User: The target is the autoinducer 1 sensor kinase/phosphatase LuxN from Flavobacteriaceae.

Target sequence: MQLKPVFLVIEDNLIDQLVITQLLTKGMQIEQIVIANNGKEGIEWLTTQKKNQSLIILLDIQMPIMNGFEFLDAFHKLNKEIKKETQIYVLSSTLDPEELEHINKNDDVSGFLNKPFPIEEFKRKFS

Starting minibinder: MTPAEWLRLHIRGNEQEFREMMGVLEDFRDTWYASGDPRDQSLYEQGMRRHAFYNRGLERLYAQQ

Modelled complex:
Amino acid sequence: MQLKPVFLVIEDNLIDQLVITQLLTKGMQIEQIVIANNGKEGIEWLTTQKKNQSLIILLDIQMPIMNGFEFLDAFHKLNKEIKKETQIYVLSSTLDPEELEHINKNDDVSGFLNKPFPIEEFKRKFS
Amino acid sequence: MTPAEWLRLHIRGNEQEFREMMGVLEDFRDTWYASGDPRDQSLYEQGMRRHAFYNRGLERLYAQQ
């Protein structure tokens, strides 16, 4: 029996949370989606979870409480067992090239996606 | 490829993303029509404003070309 990945969506905007969730459930039949309203909630979930499935983090970089860059710094310091089989995709509505370059240098980041959440582009990257 | 080049390529694909987001918002609208609940109306209206925000963001990026 193959387990689908758990999605951790770190996003402070209610509409974006709901849109992303519906696209994942209807577009990819994802069964396990966890919502964190900011980077701190995301880190707390990661450190209190035991998982036996792959984890995909969708991380909004532009958040008011522990923004996405601060989340990435905290994630980098986490125990390697927690980080095992984890992919991080950074989401942004707009980034200047300097911010994108900073994201691209982060070894924990698997990719960057522009908002609105591009479910079809994401599916192609995943396959 | 530079980050700017990457971003430009992905911005060009946004039409499908906007249609897919609109599909979700149409579900919000249908929920509101079925329920008559002001909270569902508010959710739909917030969604439409968010959609417009993203569309204006895209237009600003193209204008910087």

Nothing here is measured: the structures and all effects on binding are model predictions.

What does p.Ile11Val + p.Phe28Tyr do to the binder?

Model: This mutant is a far poorer predicted binder than the start, which remains the incumbent. In the binder's first helix, Ile11 has no steady target contact, while Phe28 rests against target Leu18. The model cannot place the mutant reliably, and this pair alone does not show which change is responsible.

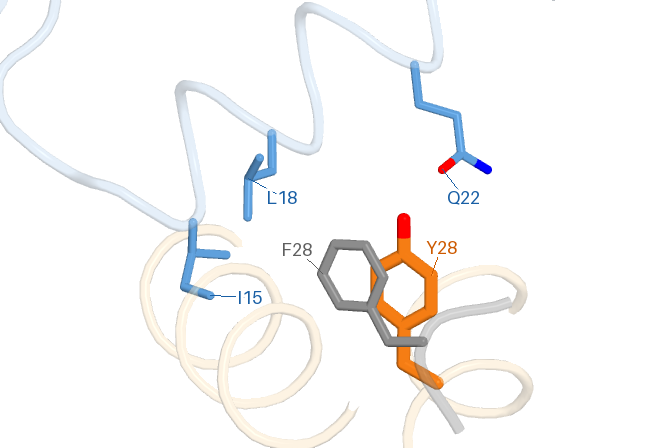
The p.Phe28Tyr change is overlaid on the starting pose, with the old side chain gray, the new one orange, and target Ile15, Leu18 and Gln22 blue. Dashes in these pictures mark polar contacts in a single prediction; the text counts only contacts that most of the models share.

User: What about p.His10Pro + p.Glu17Gly?

Model: Predicted affinity falls sharply. Binder His10 has no stable partner, whereas Glu17 lies against target Pro116 and Pro118. No dependable pose emerges for the mutant. Proline and glycine both tend to destabilize helices, so either could undermine the first helix.

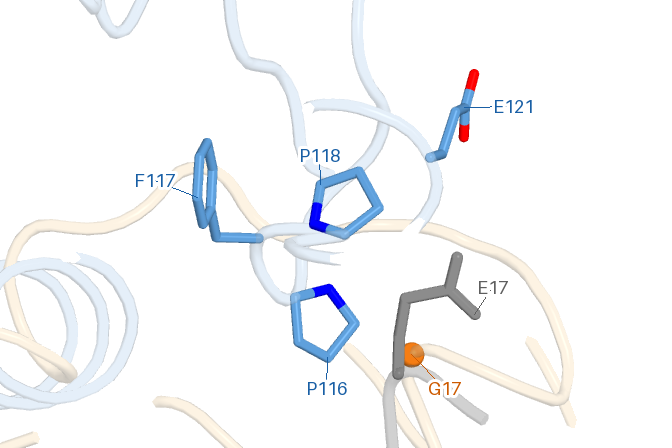
The p.Glu17Gly change is overlaid on the starting pose beside target Pro116, Pro118 and Glu121.

User: And p.Gly13Ile?

Model: It is a better predicted binder and becomes the incumbent. Gly13, in the first helix, makes no lasting contact, and isoleucine only grazes target Glu121. That hardly explains the gain, though replacing glycine may steady the helix.

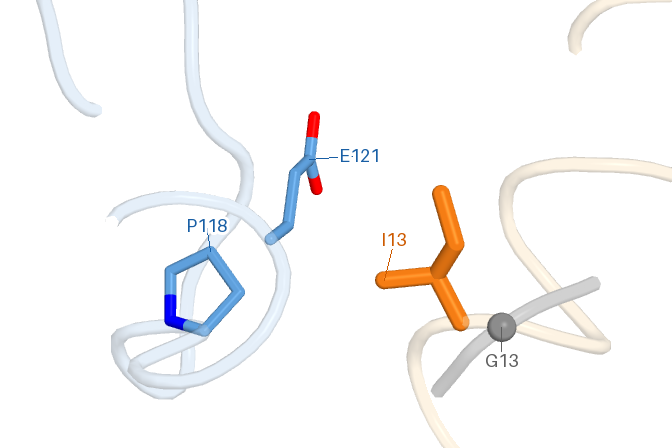
The p.Gly13Ile change appears with target Pro118 and Glu121.

User: How does p.Asn14Lys fare?

Model: The calculation disfavors it. Binder Asn14 brushes target Asn114, while the lysine forms a salt bridge and a backbone hydrogen bond with target Asp12. The binder also sits differently, so these bonds may come at the expense of a better overall fit.

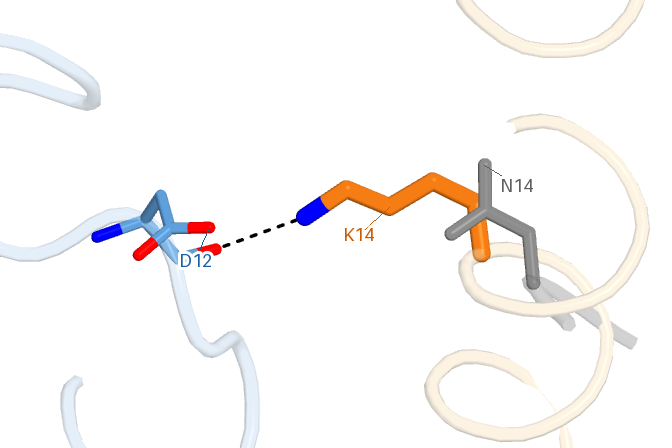
The p.Asn14Lys change appears near target Asp12, with the old binder overlaid on the new pose.

User: What happens with p.Ile13Tyr + p.Asn14Gln?

Model: By the model, this mutant is much less likely to bind. Binder Ile13 and Asn14 lightly touch target Glu121 and Asn114, respectively. Both replacements are larger, but without a trustworthy pose, crowding is only a guess.

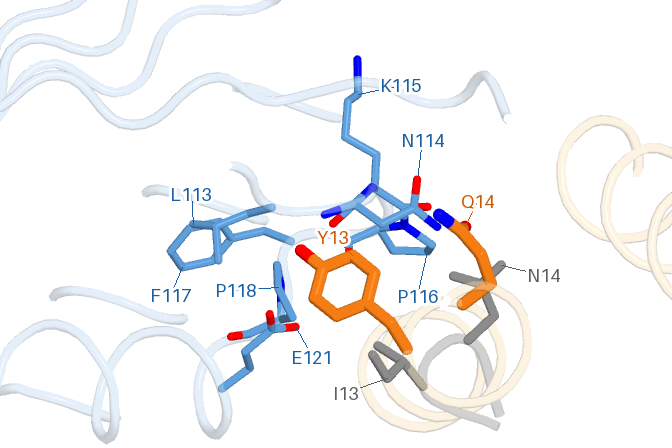
The p.Ile13Tyr + p.Asn14Gln changes are overlaid on the incumbent's pose near target Asn114, Pro118 and Glu121.

User: And p.Glu17Ala?

Model: Predicted affinity rises greatly, making this the incumbent. Alanine keeps the contacts with target Pro116 and Pro118 while removing a negative charge near target Glu121. Relief of that repulsion is the likely reason. Binder Ile13 also settles against target Glu121, although binder Tyr54 loses contact with target Ser93.

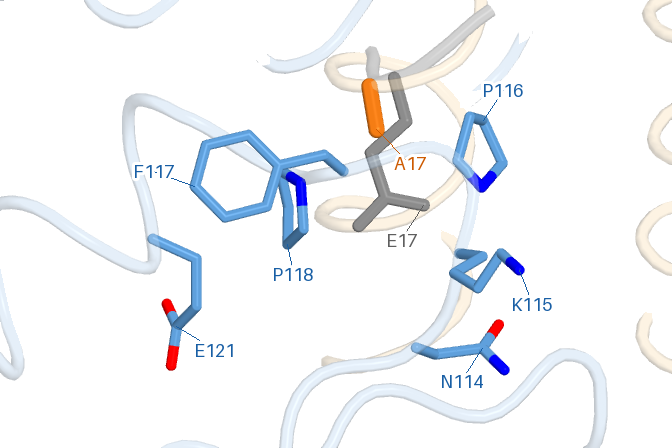
The p.Glu17Ala change appears with target Pro116, Pro118 and Glu121.

User: What does p.Arg50Asn + p.Phe53Tyr do in the second helix?

Model: The mutant is far inferior by the score. Binder Arg50 lies against target Asn13 and Ile15 and forms a salt bridge with Asp16. Asparagine keeps the Ile15 contact and hydrogen-bonds to Asn13 and Asp16, but cannot pair charges. Binder Phe53 rests on target Ser93, whereas tyrosine only skims Ser93 and Thr94. The lost salt bridge may matter, but the two changes are not separated.

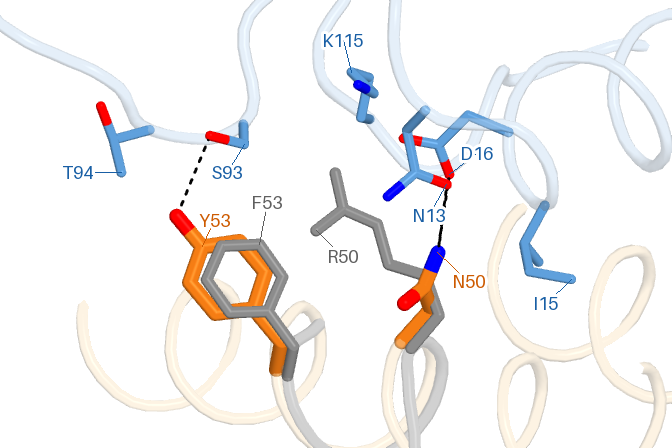
The p.Arg50Asn + p.Phe53Tyr changes appear with target Asn13, Ile15, Asp16 and Ser93.

User: What about p.Phe28Tyr alone?

Model: It is a much poorer predicted binder. Phenylalanine meets target Leu18, and the tyrosine mutant has no reliable placement. The only addition is a hydroxyl, which suggests that this hydrophobic spot tolerates extra polarity or length badly. That could also account for the earlier pair containing this change.

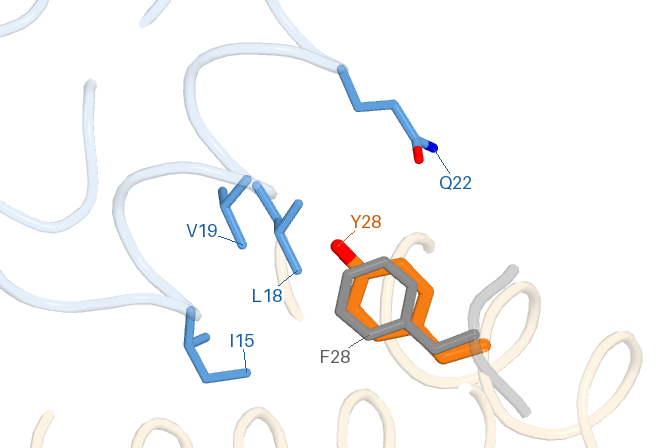
The p.Phe28Tyr change is overlaid on the incumbent's pose beside target Ile15, Leu18 and Val19.

User: And p.Glu20Ile?

Model: The calculation strongly disfavors it. Glu20, in the first helix, contacts target Ile119 and sits near the like charge of target Glu120. Removing that charge might seem helpful, yet the model finds no convincing pose. The contacts do not explain this result.

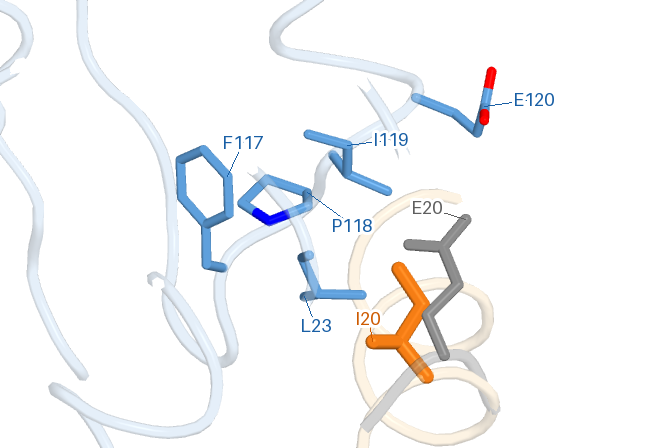
The p.Glu20Ile change is overlaid on the incumbent's pose near target Ile119 and Glu120.

User: How about p.Gln16Ile?

Model: Predicted affinity falls steeply. Binder Gln16, a turn away on the same helix, only just reaches target Glu120, and the mutant's placement is uncertain. A polar side chain may suit this charged edge, but so faint a contact leaves the size of the loss unexplained.

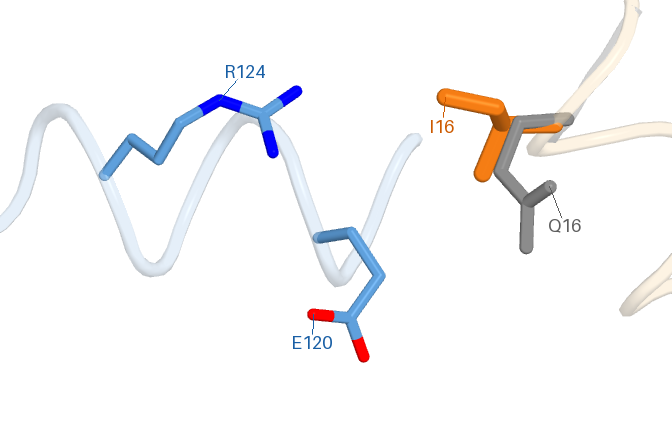
The p.Gln16Ile change is overlaid on the incumbent's pose near target Glu120 and Arg124.

User: What comes of p.Ile13Asn + p.Gln16Tyr?

Model: This mutant is inferior by the score. At binder position 13, asparagine keeps the contact with target Glu121 and hydrogen-bonds to Arg124, but gives up isoleucine's contact with Pro118. Binder Tyr16 finds no steady partner in place of target Glu120. Lost nonpolar contact may outweigh the new bond, though either change could be responsible.

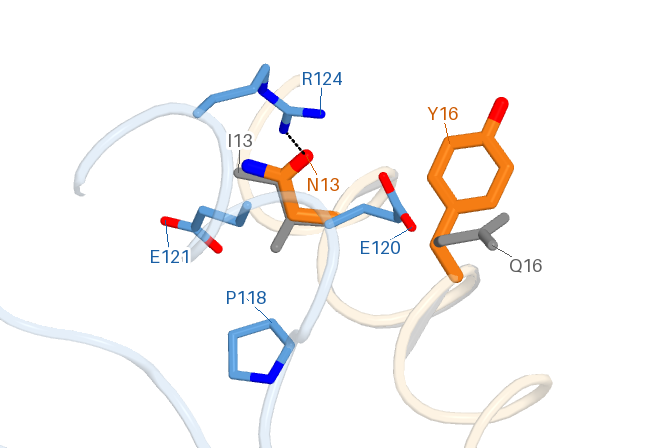
The p.Ile13Asn + p.Gln16Tyr changes appear with target Pro118, Glu120, Glu121 and Arg124.

User: And p.Ala17Val + p.Phe53Ala?

Model: Binding is far less likely, by the model. Binder Ala17 fits against target Pro116 and Pro118, and binder Phe53 against target Ser93, but the mutant cannot be positioned with confidence. Branched valine may crowd the prolines, losing the aromatic ring may remove useful contact, or both.

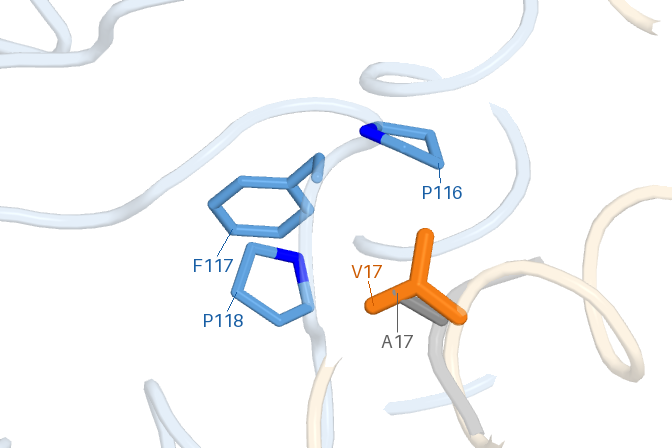
The p.Ala17Val change is overlaid on the incumbent's pose beside target Pro116, Phe117 and Pro118.

User: What does p.Tyr54Arg do?

Model: It gives a far poorer predicted binder. Tyr54, in the second helix, hydrogen-bonds to target Asp16 and lies against Asp16, Lys115 and Pro116. Arginine still touches the latter two and forms a salt bridge with Asp16, but brings positive charge close to Lys115. Binder Phe53 also loses target Ser93. Repulsion and the missing ring plausibly outweigh the salt bridge.

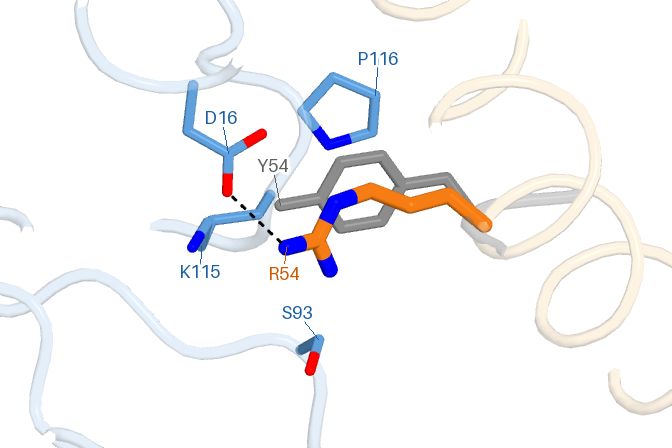
The p.Tyr54Arg change appears with target Asp16, Ser93, Lys115 and Pro116.

User: How does p.Asp27Tyr fare?

Model: It is heavily disfavored by the calculation. Asp27, in the first helix, hydrogen-bonds to target Gln22 and forms a salt bridge with target Lys26. Tyrosine holds no steady contact, the pose shifts, and binder Trp6 and Leu61 both lose target Leu95. The aspartate probably helps keep the whole binder aligned.

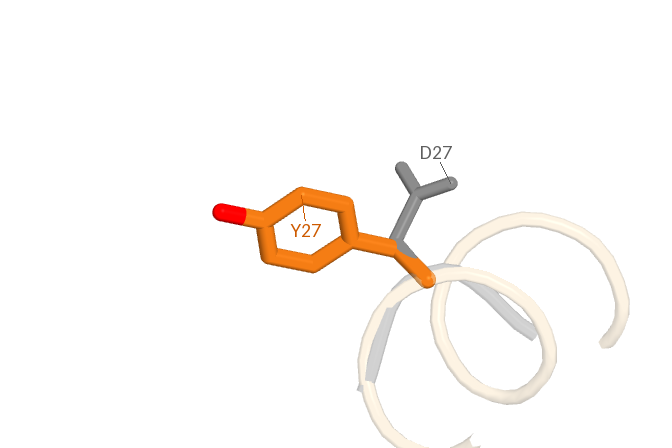
The p.Asp27Tyr change is shown with the old binder overlaid on the new pose and no target residue near enough to draw.

User: What about p.Asn14Lys + p.Phe18Leu?

Model: Predicted affinity rises, and both changes enter the incumbent. Binder Lys14 keeps the hydrogen bond that asparagine now makes to target Asn114 and adds one to the backbone of target Lys115. Binder Leu18 sits against target Pro116, which phenylalanine only grazes. The earlier lysine mutant, which is disfavored, still has Glu17 and Phe18, so the lysine's effect may depend on its neighbors, or leucine may supply the gain.

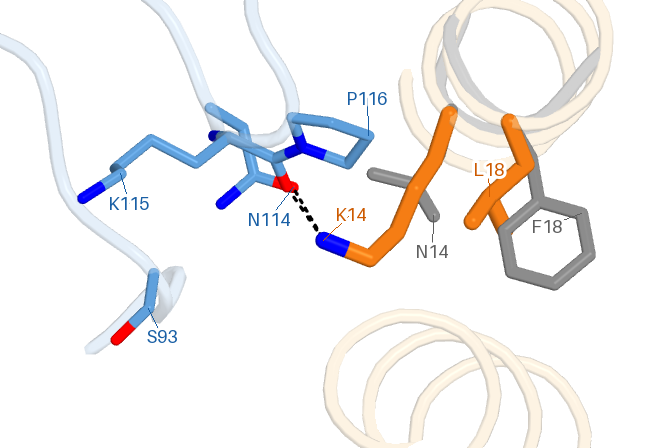
The p.Asn14Lys + p.Phe18Leu changes appear with target Asn114, Lys115 and Pro116.

User: And p.Gly47Ala?

Model: Predicted affinity is about the same, so the incumbent stays. In the second helix, alanine makes fuller contact with target Ile15 than glycine does, and binder Leu43 trades target Leu14 for Ile15. The added methyl brings no clear net benefit.

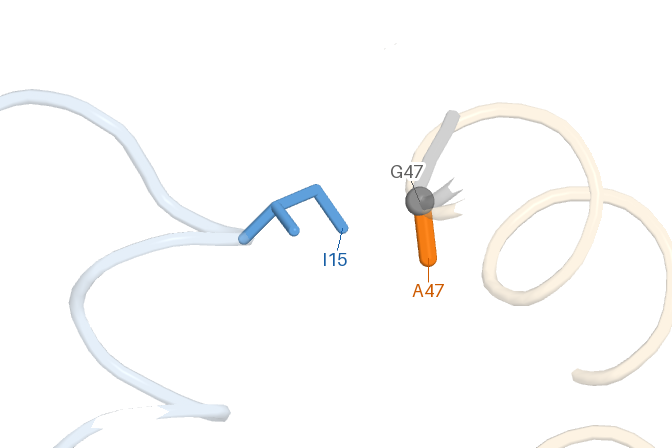
The p.Gly47Ala change appears with target Ile15.

User: What happens with p.Ala17Ser?

Model: The two are roughly level by the score, and alanine is retained. Serine preserves the contacts with target Pro116 and Pro118 and hydrogen-bonds to the Pro116 backbone. It seems small enough to fit, while its bond may only repay the cost of stripping water from the hydroxyl.

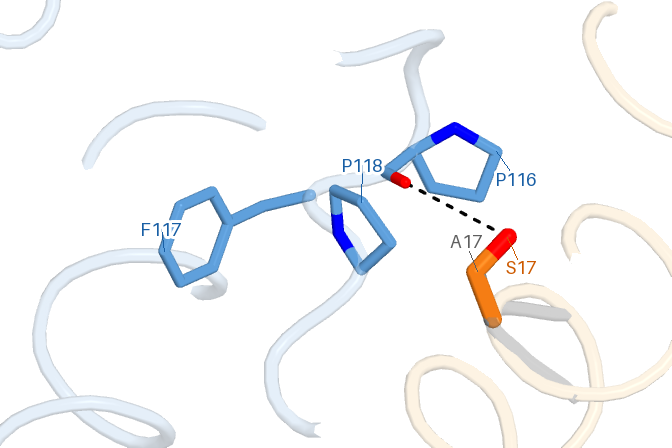
The p.Ala17Ser change appears with target Pro116, Phe117 and Pro118.

User: How about p.Ile13His?

Model: By the model, it is about as likely to bind, so isoleucine stays. Histidine still touches target Glu121 and adds a hydrogen bond to it, but loses target Pro118. The polar gain and nonpolar loss may cancel.

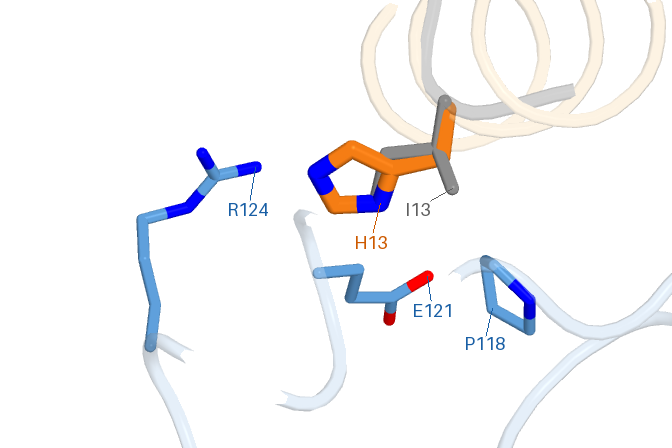
The p.Ile13His change appears with target Pro118, Glu121 and Arg124.

User: And p.Leu43Met?

Model: The calculation has no clear preference, and the incumbent stands. Leu43, in the second helix, meets target Leu14 and Leu18, and methionine also reaches Ile15. Either hydrophobic side chain appears to suit this patch.

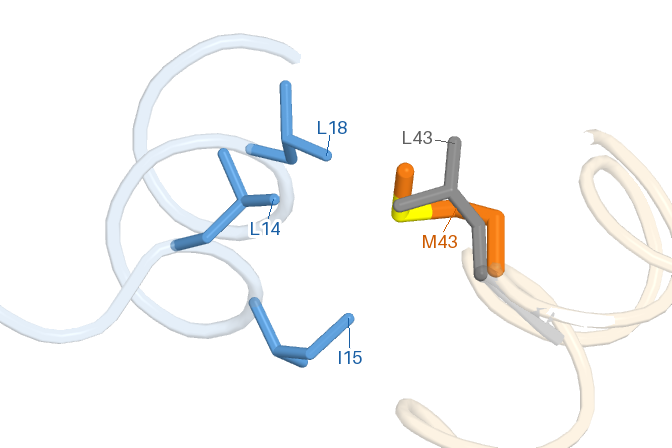
The p.Leu43Met change appears with target Leu14, Ile15 and Leu18.

User: Which design comes out best, and what does this target want from a binder?

Model: The best carries p.Gly13Ile + p.Asn14Lys + p.Glu17Ala + p.Phe18Leu. It is a far better predicted binder than the start, with a confidently modelled interface.

Its sequence: MTPAEWLRLHIRIKEQALREMMGVLEDFRDTWYASGDPRDQSLYEQGMRRHAFYNRGLERLYAQQ

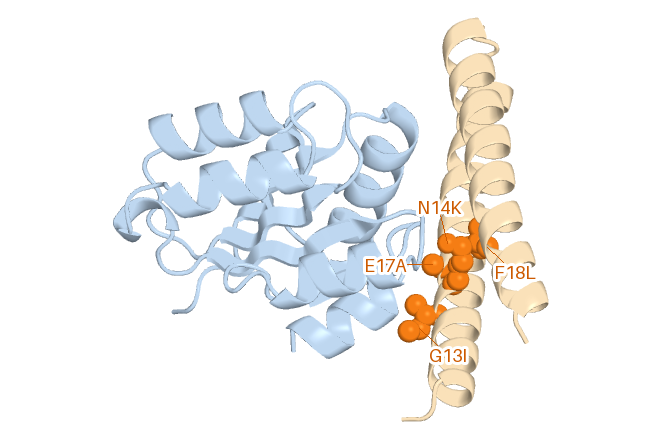
The whole complex shows the target in pale blue and the binder in pale orange, with side chains that differ from the start as orange spheres.

Against the target loop holding Pro116 and Pro118, the predictions favor a small, uncharged residue at binder position 17, alanine or serine. Nearby they favor isoleucine or histidine at 13, and Lys14 together with Leu18.

Along the target helix spanning Leu14 to Lys26, the modelled interface rests on the binder's hydrophobic Met21, Val24 and Phe28, leucine or methionine at 43, and acidic Asp27. Around target Asp16 and Ser93, the predictions favor keeping binder Arg50, Phe53 and Tyr54. Positions 21 and 24 are never varied, and 50 and 53 change only in double mutants, so their needs are less certain.

The predictions disfavor glutamate at binder position 17, tyrosine at 27 or 28, isoleucine at 16 or 20, and arginine at 54. They also give no reliable reward for an extra hydrogen bond or salt bridge, particularly when it comes with a different pose or a like charge nearby.